# A nanobody on the helix and strands of an acylphosphatase

The starting design is a 118-residue nanobody that lies along a helix and the neighbouring strands of an acylphosphatase from Chitinophagaceae. Every structure and binding effect described here is a computed prediction, and none has been measured.

Target sequence: MQKTVAITVRGKVQGVWFRRYTLEKAQQLLLTGTVRNTPDGDVAVVATGTEDQLADFIEWCWMGSPKSKVTSVTVEDKELQKFEGFEVVR

Starting nanobody: EVQLQASGGGLVQPGGSLRLSCAASGITSSINAMSWYRQAPGKQREVVATIFSSGRIFYQDSVEGRFTISRDMAKNTVYLQMNSLKPEDTAVYFCNAAVGRWMNDQYWGQGTQVTVSS

Predicted starting complex, target first:
Amino acid sequence: MQKTVAITVRGKVQGVWFRRYTLEKAQQLLLTGTVRNTPDGDVAVVATGTEDQLADFIEWCWMGSPKSKVTSVTVEDKELQKFEGFEVVR
Amino acid sequence: EVQLQASGGGLVQPGGSLRLSCAASGITSSINAMSWYRQAPGKQREVVATIFSSGRIFYQDSVEGRFTISRDMAKNTVYLQMNSLKPEDTAVYFCNAAVGRWMNDQYWGQGTQVTVSS
């Protein structure tokens, strides 16, 4: 059963290749959706996948990219949304 | 209500060791992750190590190989063994418990000061 979640990652998460690593991890987990930088300095993800895939992905978000310093991750359930693949967006 | 009690901080010389512990009480839901964070003066709080209920463990690059996080499931207690301490490890260390499937509900302990200085 697929679900869609919105994830906000806060900390030193922009300018550290976070979105590139997010794309790679999402593809490994067979997630679809998007990742973007926000004007507030956060990274925002919308991801669709199984509950287990999303849980694994959220664990990764707490770890972040090698040069990142994640200080918080918050997750909001969303109405199911289908995506063609996983994309970095602006 | 969930309460976290952190202890084990202190003053130690470079190269020394400390062991932090944090006991969680008042558990009403499953704890999906327990973490140690630290905050140096003038810096943002940063994650040091996390142990997930899955058994997965994460370390910040600067501490990997020197610090070991572990958990006593029966006591709901998380530990941080800190070896080969450096002046840059000086900070207030906080424990954190993340509750719920998405780990949205987070609880923080009182900080414990770690000072590495000759």

Residues are numbered sequentially along each chain, not by an antibody scheme. From the binder's CDR2, Phe52 and Phe58 rest on the target's helix, while Arg56 forms salt bridges with target Asp56 and Glu59, close to the like charge of target Lys25. From CDR3, Arg101 lies on the helix, Trp102 reaches between helix and strands, and Asn104 meets a strand's backbone. Each design makes one edit to the baseline, the best design so far, which at first is this one.

## CDR3 beside the strands and helix

The binder's Asn104 hydrogen-bonds to the backbone of target Val75. If N104V were adopted, would it be worth keeping? No, predicted binding declines. The design finds no reliable placement on the target. Valine's side chain cannot form a hydrogen bond, so the likely cost is the link to the strand.

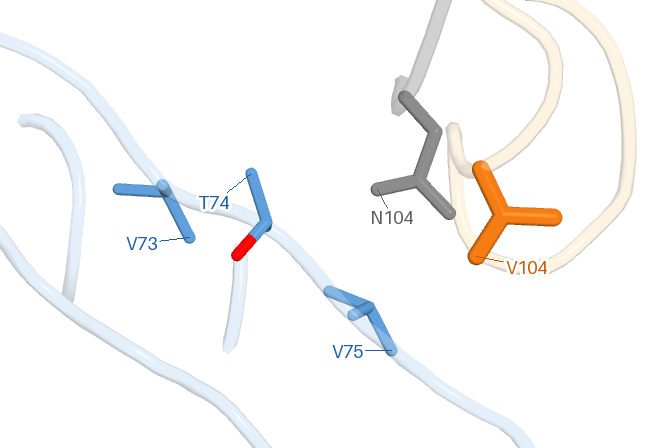
N104V near target Val73, Thr74 and Val75, with the old side chain gray, the new one orange and the target's residues blue. Only one of the repeated predictions is pictured each time, with dashes for its possible hydrogen bonds; the text counts only contacts that most of the models share.

The binder's Arg101 leans on target Glu51. Is R101F a gain, a loss or a wash? The prediction is a wash, and the baseline stays. Phenylalanine leans on Glu51 too, and binder Met103 picks up a contact with target Glu59. Apparently a positive charge is not essential here.

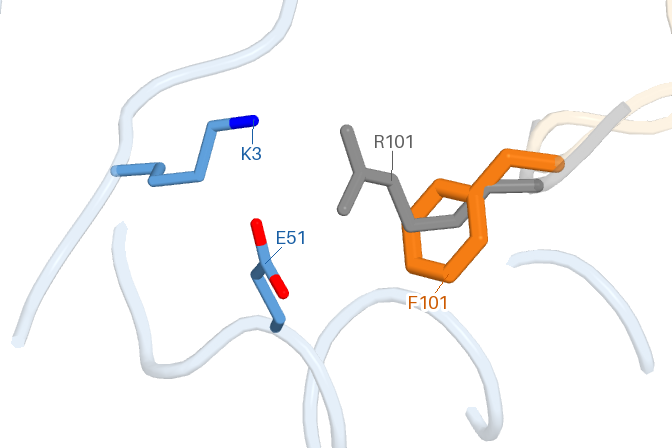
R101F beside target Lys3 and Glu51.

## Aromatic side chains along the helix

In CDR2, Phe52 packs against target Glu59. Would F52N be a step backward? Yes, modelled binding worsens, and no dependable pose emerges. Glutamate has a short hydrocarbon stretch behind its charge, which a flat nonpolar ring can cover. A small polar amide probably covers it poorly.

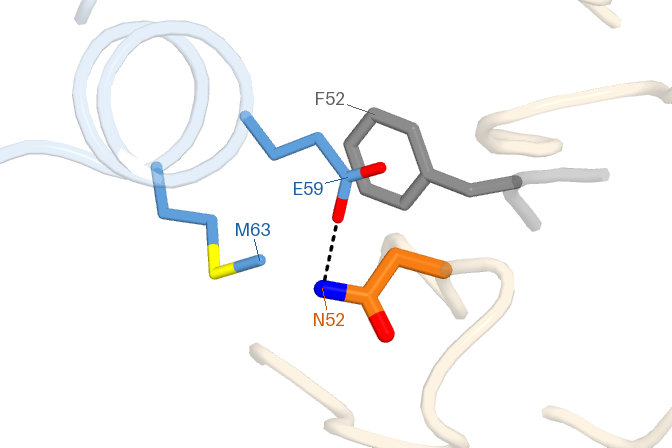
F52N with target Glu59 and Met63.

F52Y keeps the ring that lies on target Glu59 and adds a hydroxyl. Is that an upgrade or a downgrade? A predicted downgrade. The placement again becomes uncertain, so no new contacts can be trusted. Perhaps the site lacks room for the hydroxyl or a suitable partner for it.

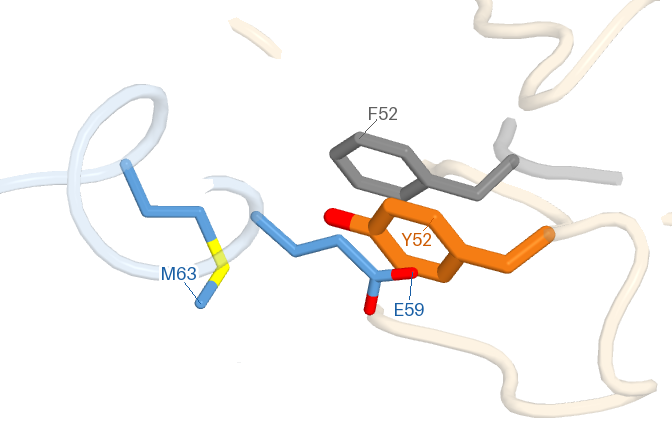
F52Y with target Glu59 and Met63.

The binder's Trp102 touches target Glu51, Leu54, Ala55 and Ile58 on the helix and Val5 and Val75 on the strands, and it hydrogen-bonds to target Asp77. Does W102H compromise binding? In the model it does, leaving no well-defined pose. Histidine can still donate a hydrogen bond, but its smaller, more polar ring probably cannot fill this largely hydrophobic pocket.

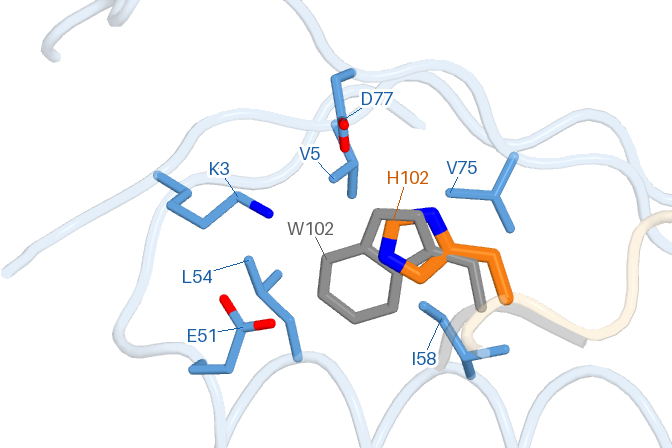
W102H among target Lys3, Val5, Glu51, Leu54, Ile58, Val75 and Asp77.

F52I trades the binder's ring on target Glu59 for a branched aliphatic side chain. Would that tighten or loosen the grip? It is predicted to loosen it greatly, and the design has no convincing pose. Isoleucine is hydrophobic but neither flat nor as long as phenylalanine, which suggests that shape matters here.

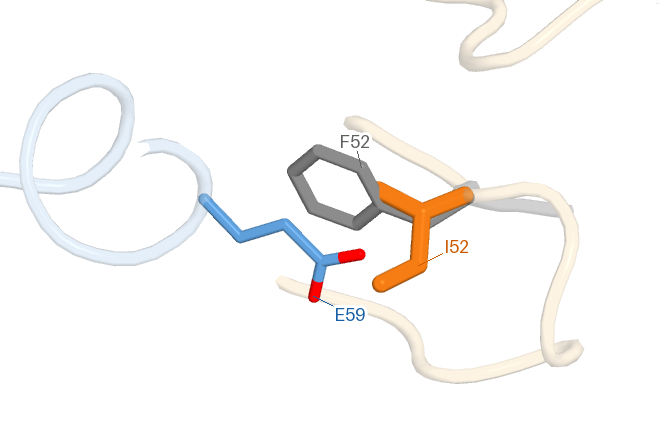
F52I near target Glu59, with the variant laid onto the earlier design's pose.

Farther along CDR2, Phe58 rests on target Met63. Would F58W be worth adopting? Not especially, since computed binding barely changes. Tryptophan rests on the same methionine. Aromatic rings pair well with methionine's sulfur-containing side chain, and the larger ring seems to find nothing more to hold.

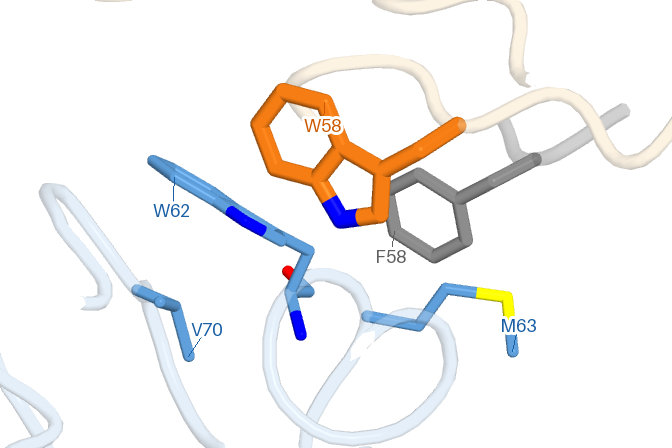
F58W near target Trp62, Met63 and Val70.

F52M puts a flexible nonpolar chain where the binder's ring meets target Glu59. Gain, loss or wash? A predicted loss, with no settled pose. Methionine has the reach, but it may lack the rigid, flat face that lets phenylalanine sit against the helix.

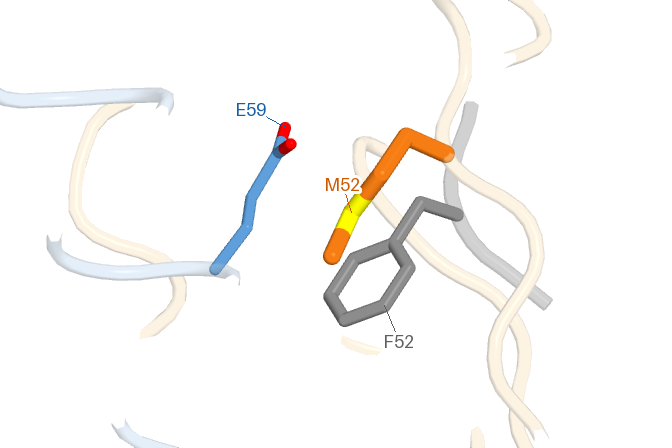
F52M beside target Glu59.

## Along the CDR3 loop

The binder's Gln106 only grazes target Trp62. Would Q106L be a step backward? No, the prediction is more like standing still, so the baseline remains. Leucine makes no lasting contact with the target. This position probably lies too far out for a nonpolar side chain to make use of the tryptophan.

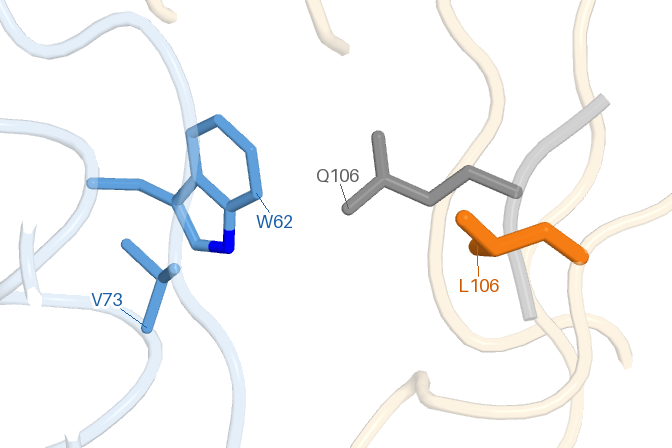
Q106L with target Trp62 and Val73.

R101D reverses the charge of the binder residue that leans on target Glu51. Upgrade or downgrade? Neither, as the model makes it a sideways move. Aspartate now sits near the like charge of Glu51, while binder Met103 gains contacts with target Glu59 and Trp62. Those contacts may offset some repulsion, or the position may simply be exposed enough to accept positive, neutral and negative side chains alike.

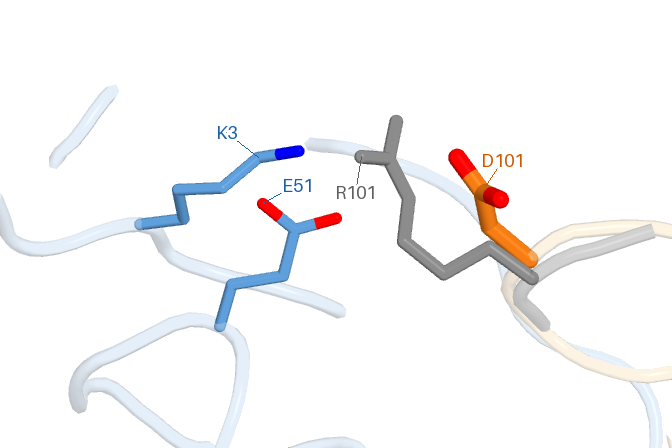
R101D beside target Lys3 and Glu51.

The binder's Ala98, near the start of CDR3, has no steady contact with the target. Does A98L compromise binding? It doesn't; it strengthens predicted binding by a large margin, and this design becomes the baseline. Leucine reaches target Trp62. Binder Met103 also gains contacts with target Glu59 and Trp62, and binder Phe52 with target Met63.

The longer side chain plausibly fills a gap over the tryptophan and completes a nonpolar cluster. Met103 made the same contacts in R101D with no net benefit, so they are unlikely to explain the gain by themselves.

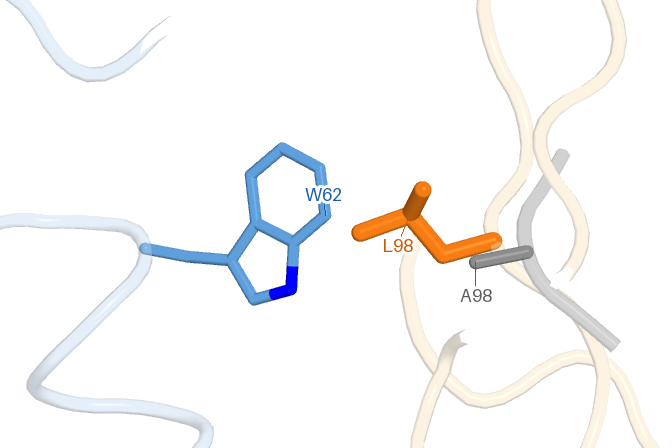
A98L beside target Trp62.

In this baseline, binder Asn104 both hydrogen-bonds to the backbone of target Val75 and packs against that residue. Would N104D tighten or loosen the grip? Loosen it, by the prediction. Aspartate only brushes target Val73, Thr74 and Val75. Elsewhere, binder Met103 gains a backbone hydrogen bond with target Trp62 and binder Gln106 packs on it, but binder Phe52 loses Trp62 and binder Arg56 loses its salt bridge to target Asp56.

Aspartate has nearly the shape of asparagine, yet it is charged and lacks the amide's hydrogen-bond donor. That suggests the strand needs a neutral partner able to donate to its backbone.

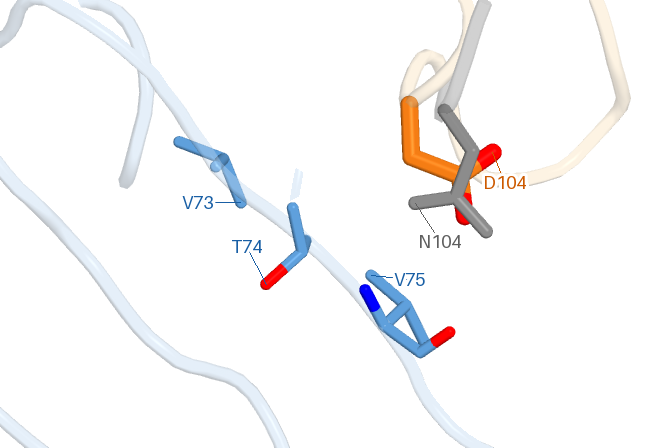
N104D along target Val73, Thr74 and Val75.

## The CDR2 and CDR1 loops

F58Y adds a hydroxyl to the binder's ring on target Met63. Would it be worth keeping? Not especially, because expected binding hardly moves, and Phe58 stays. Tyrosine keeps the methionine contact. With three aromatic residues performing alike, this position seems to use the ring's face and leave its edge free.

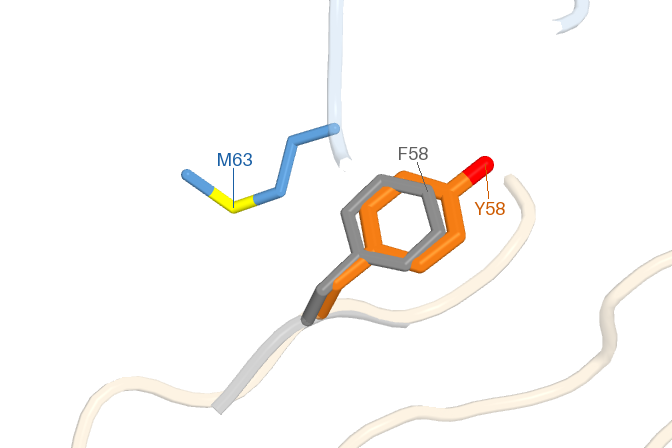
F58Y beside target Met63.

In CDR1, Asn32 makes no sustained contact with the target. Is N32G a gain, a loss or a wash? A large predicted gain, and the design carrying both A98L and N32G becomes the baseline. Glycine makes no sustained contact either, and binder Met103 actually loses its contact with target Trp62. The contacts do not explain this result. Glycine allows backbone shapes that other residues resist and might let the loops settle better, but that is conjecture.

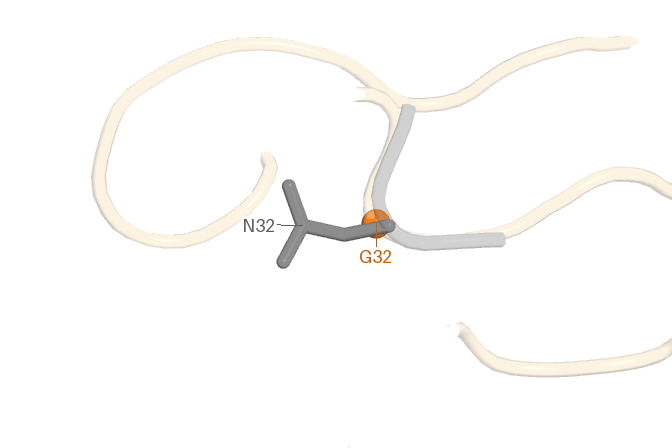
N32G, with no target residue close enough to be drawn.

The binder's Phe52 now packs on target Glu59, Trp62 and Met63. In this setting, would F52Y be a step backward? Yes, predicted binding worsens sharply. Tyrosine touches the same residues, but binder Arg56 loses a hydrogen bond to the backbone of target Asp56. The hydroxyl may nudge CDR2 out of place or be costly to bury, though the contacts only partly account for so large a drop. Touching the same partners does not guarantee an equally good fit.

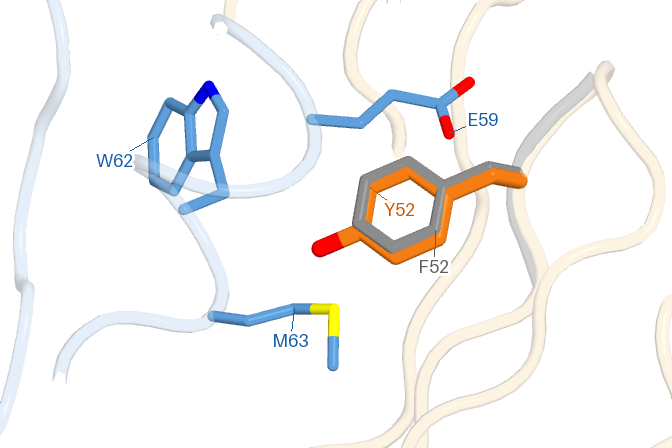
F52Y against target Glu59, Trp62 and Met63.

## Where CDR3 meets the strands

N104F puts a large ring in place of the binder's amide, which packs on target Val75 and bonds to its backbone. Is that an upgrade or a downgrade? A steep downgrade in the model, with no trustworthy pose. Phenylalanine cannot supply the hydrogen bond, and its bulk may also crowd the strand.

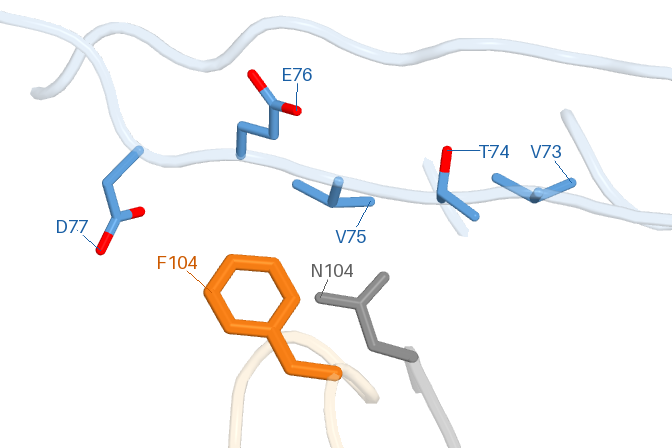
N104F along target Val73, Thr74, Val75, Glu76 and Asp77.

N104S offers a small hydroxyl in place of the same amide on target Val75. Does it compromise binding? Yes, predicted binding is badly compromised. Serine holds no steady contact with the target. It can donate a hydrogen bond but is probably too short to reach. Taken together, the edits here point to a need for both asparagine's length and its amide.

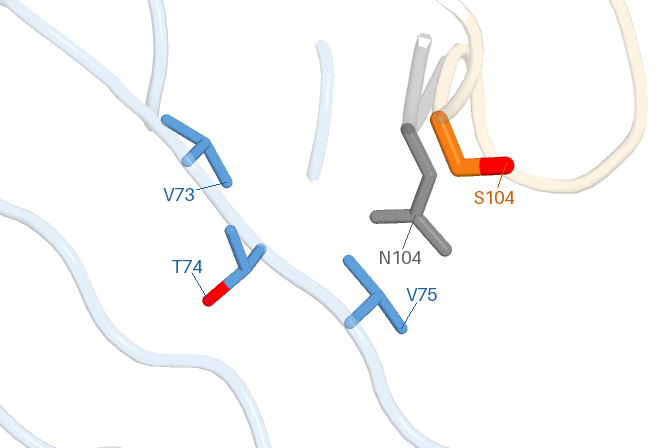
N104S along target Val73, Thr74 and Val75.

The binder's Trp102 still spans the pocket from the helix to target Val5 and Val75, and still bonds to target Asp77. Would W102L tighten or loosen the grip? It is expected to loosen it greatly. Leucine keeps target Glu51, Leu54, Ala55 and Ile58 but loses both valines and the hydrogen bond.

The wider interface shifts too. Binder Val47 now meets target Trp62 and Thr71, and binder Arg56 packs on target Glu59 while losing its bond to the backbone of target Asp56. Binder Phe52 leaves target Met63, and binder Leu98 leaves target Trp62. As with histidine, the likely problem is a side chain too small to bridge helix and strands.

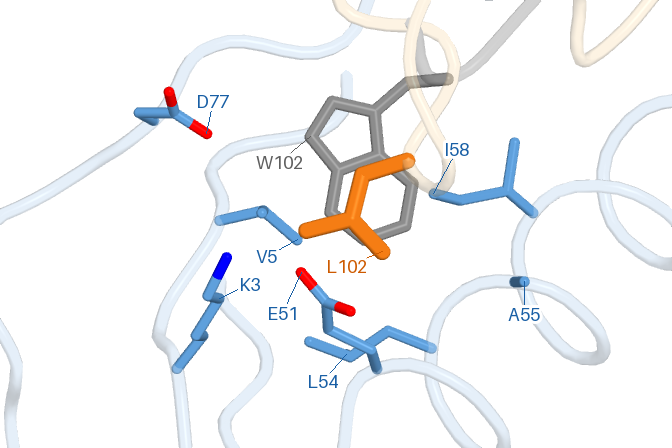
W102L among target Lys3, Val5, Glu51, Leu54, Ala55, Ile58 and Asp77.

## The assembled interface

The best design overall carries A98L and N32G. It has a confidently modelled interface and is predicted to bind far better than the starting design.

Final nanobody: EVQLQASGGGLVQPGGSLRLSCAASGITSSIGAMSWYRQAPGKQREVVATIFSSGRIFYQDSVEGRFTISRDMAKNTVYLQMNSLKPEDTAVYFCNALVGRWMNDQYWGQGTQVTVSS

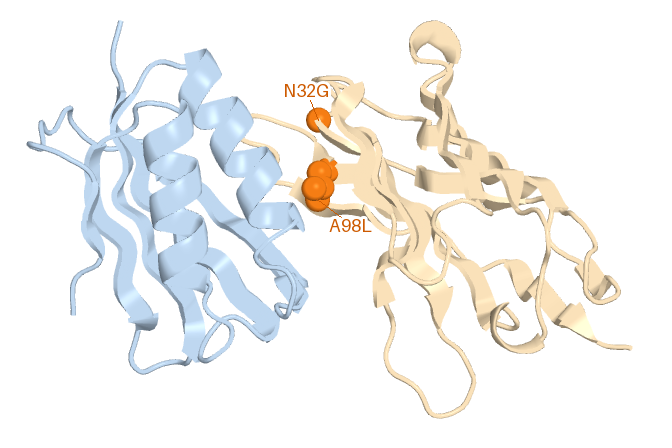
The whole final complex, with the target pale blue, the binder pale orange and the side chains that differ from the start shown as orange spheres.

## What this target wants from a binder

The predictions favor tryptophan at binder position 102, filling the pocket between helix and strands and bonding to target Asp77. Beside it they favor asparagine at 104, whose amide reaches the backbone of target Val75. On the helix they favor phenylalanine at 52, across target Glu59, Trp62 and Met63, and leucine over alanine at 98, against Trp62. They also favor glycine over asparagine at 32, for reasons the contacts leave open.

Binder Ser54 and Arg56 supply polar contacts to target Glu59, Arg56 also pairs with target Asp56, and binder Met103 packs on target Ile58 and Glu59, though none of these positions is tested by an edit. There is more freedom at binder position 58, where phenylalanine, tyrosine and tryptophan all suit target Met63, and apparently at 106. Binder Arg101 ends up in salt bridges with target Glu51 and Asp77, but its charge made little predicted difference in the starting design.

The predictions argue against a smaller side chain at 102, against a nonpolar, shorter or acidic one at 104, and against losing the ring at 52 or even adding a hydroxyl to it.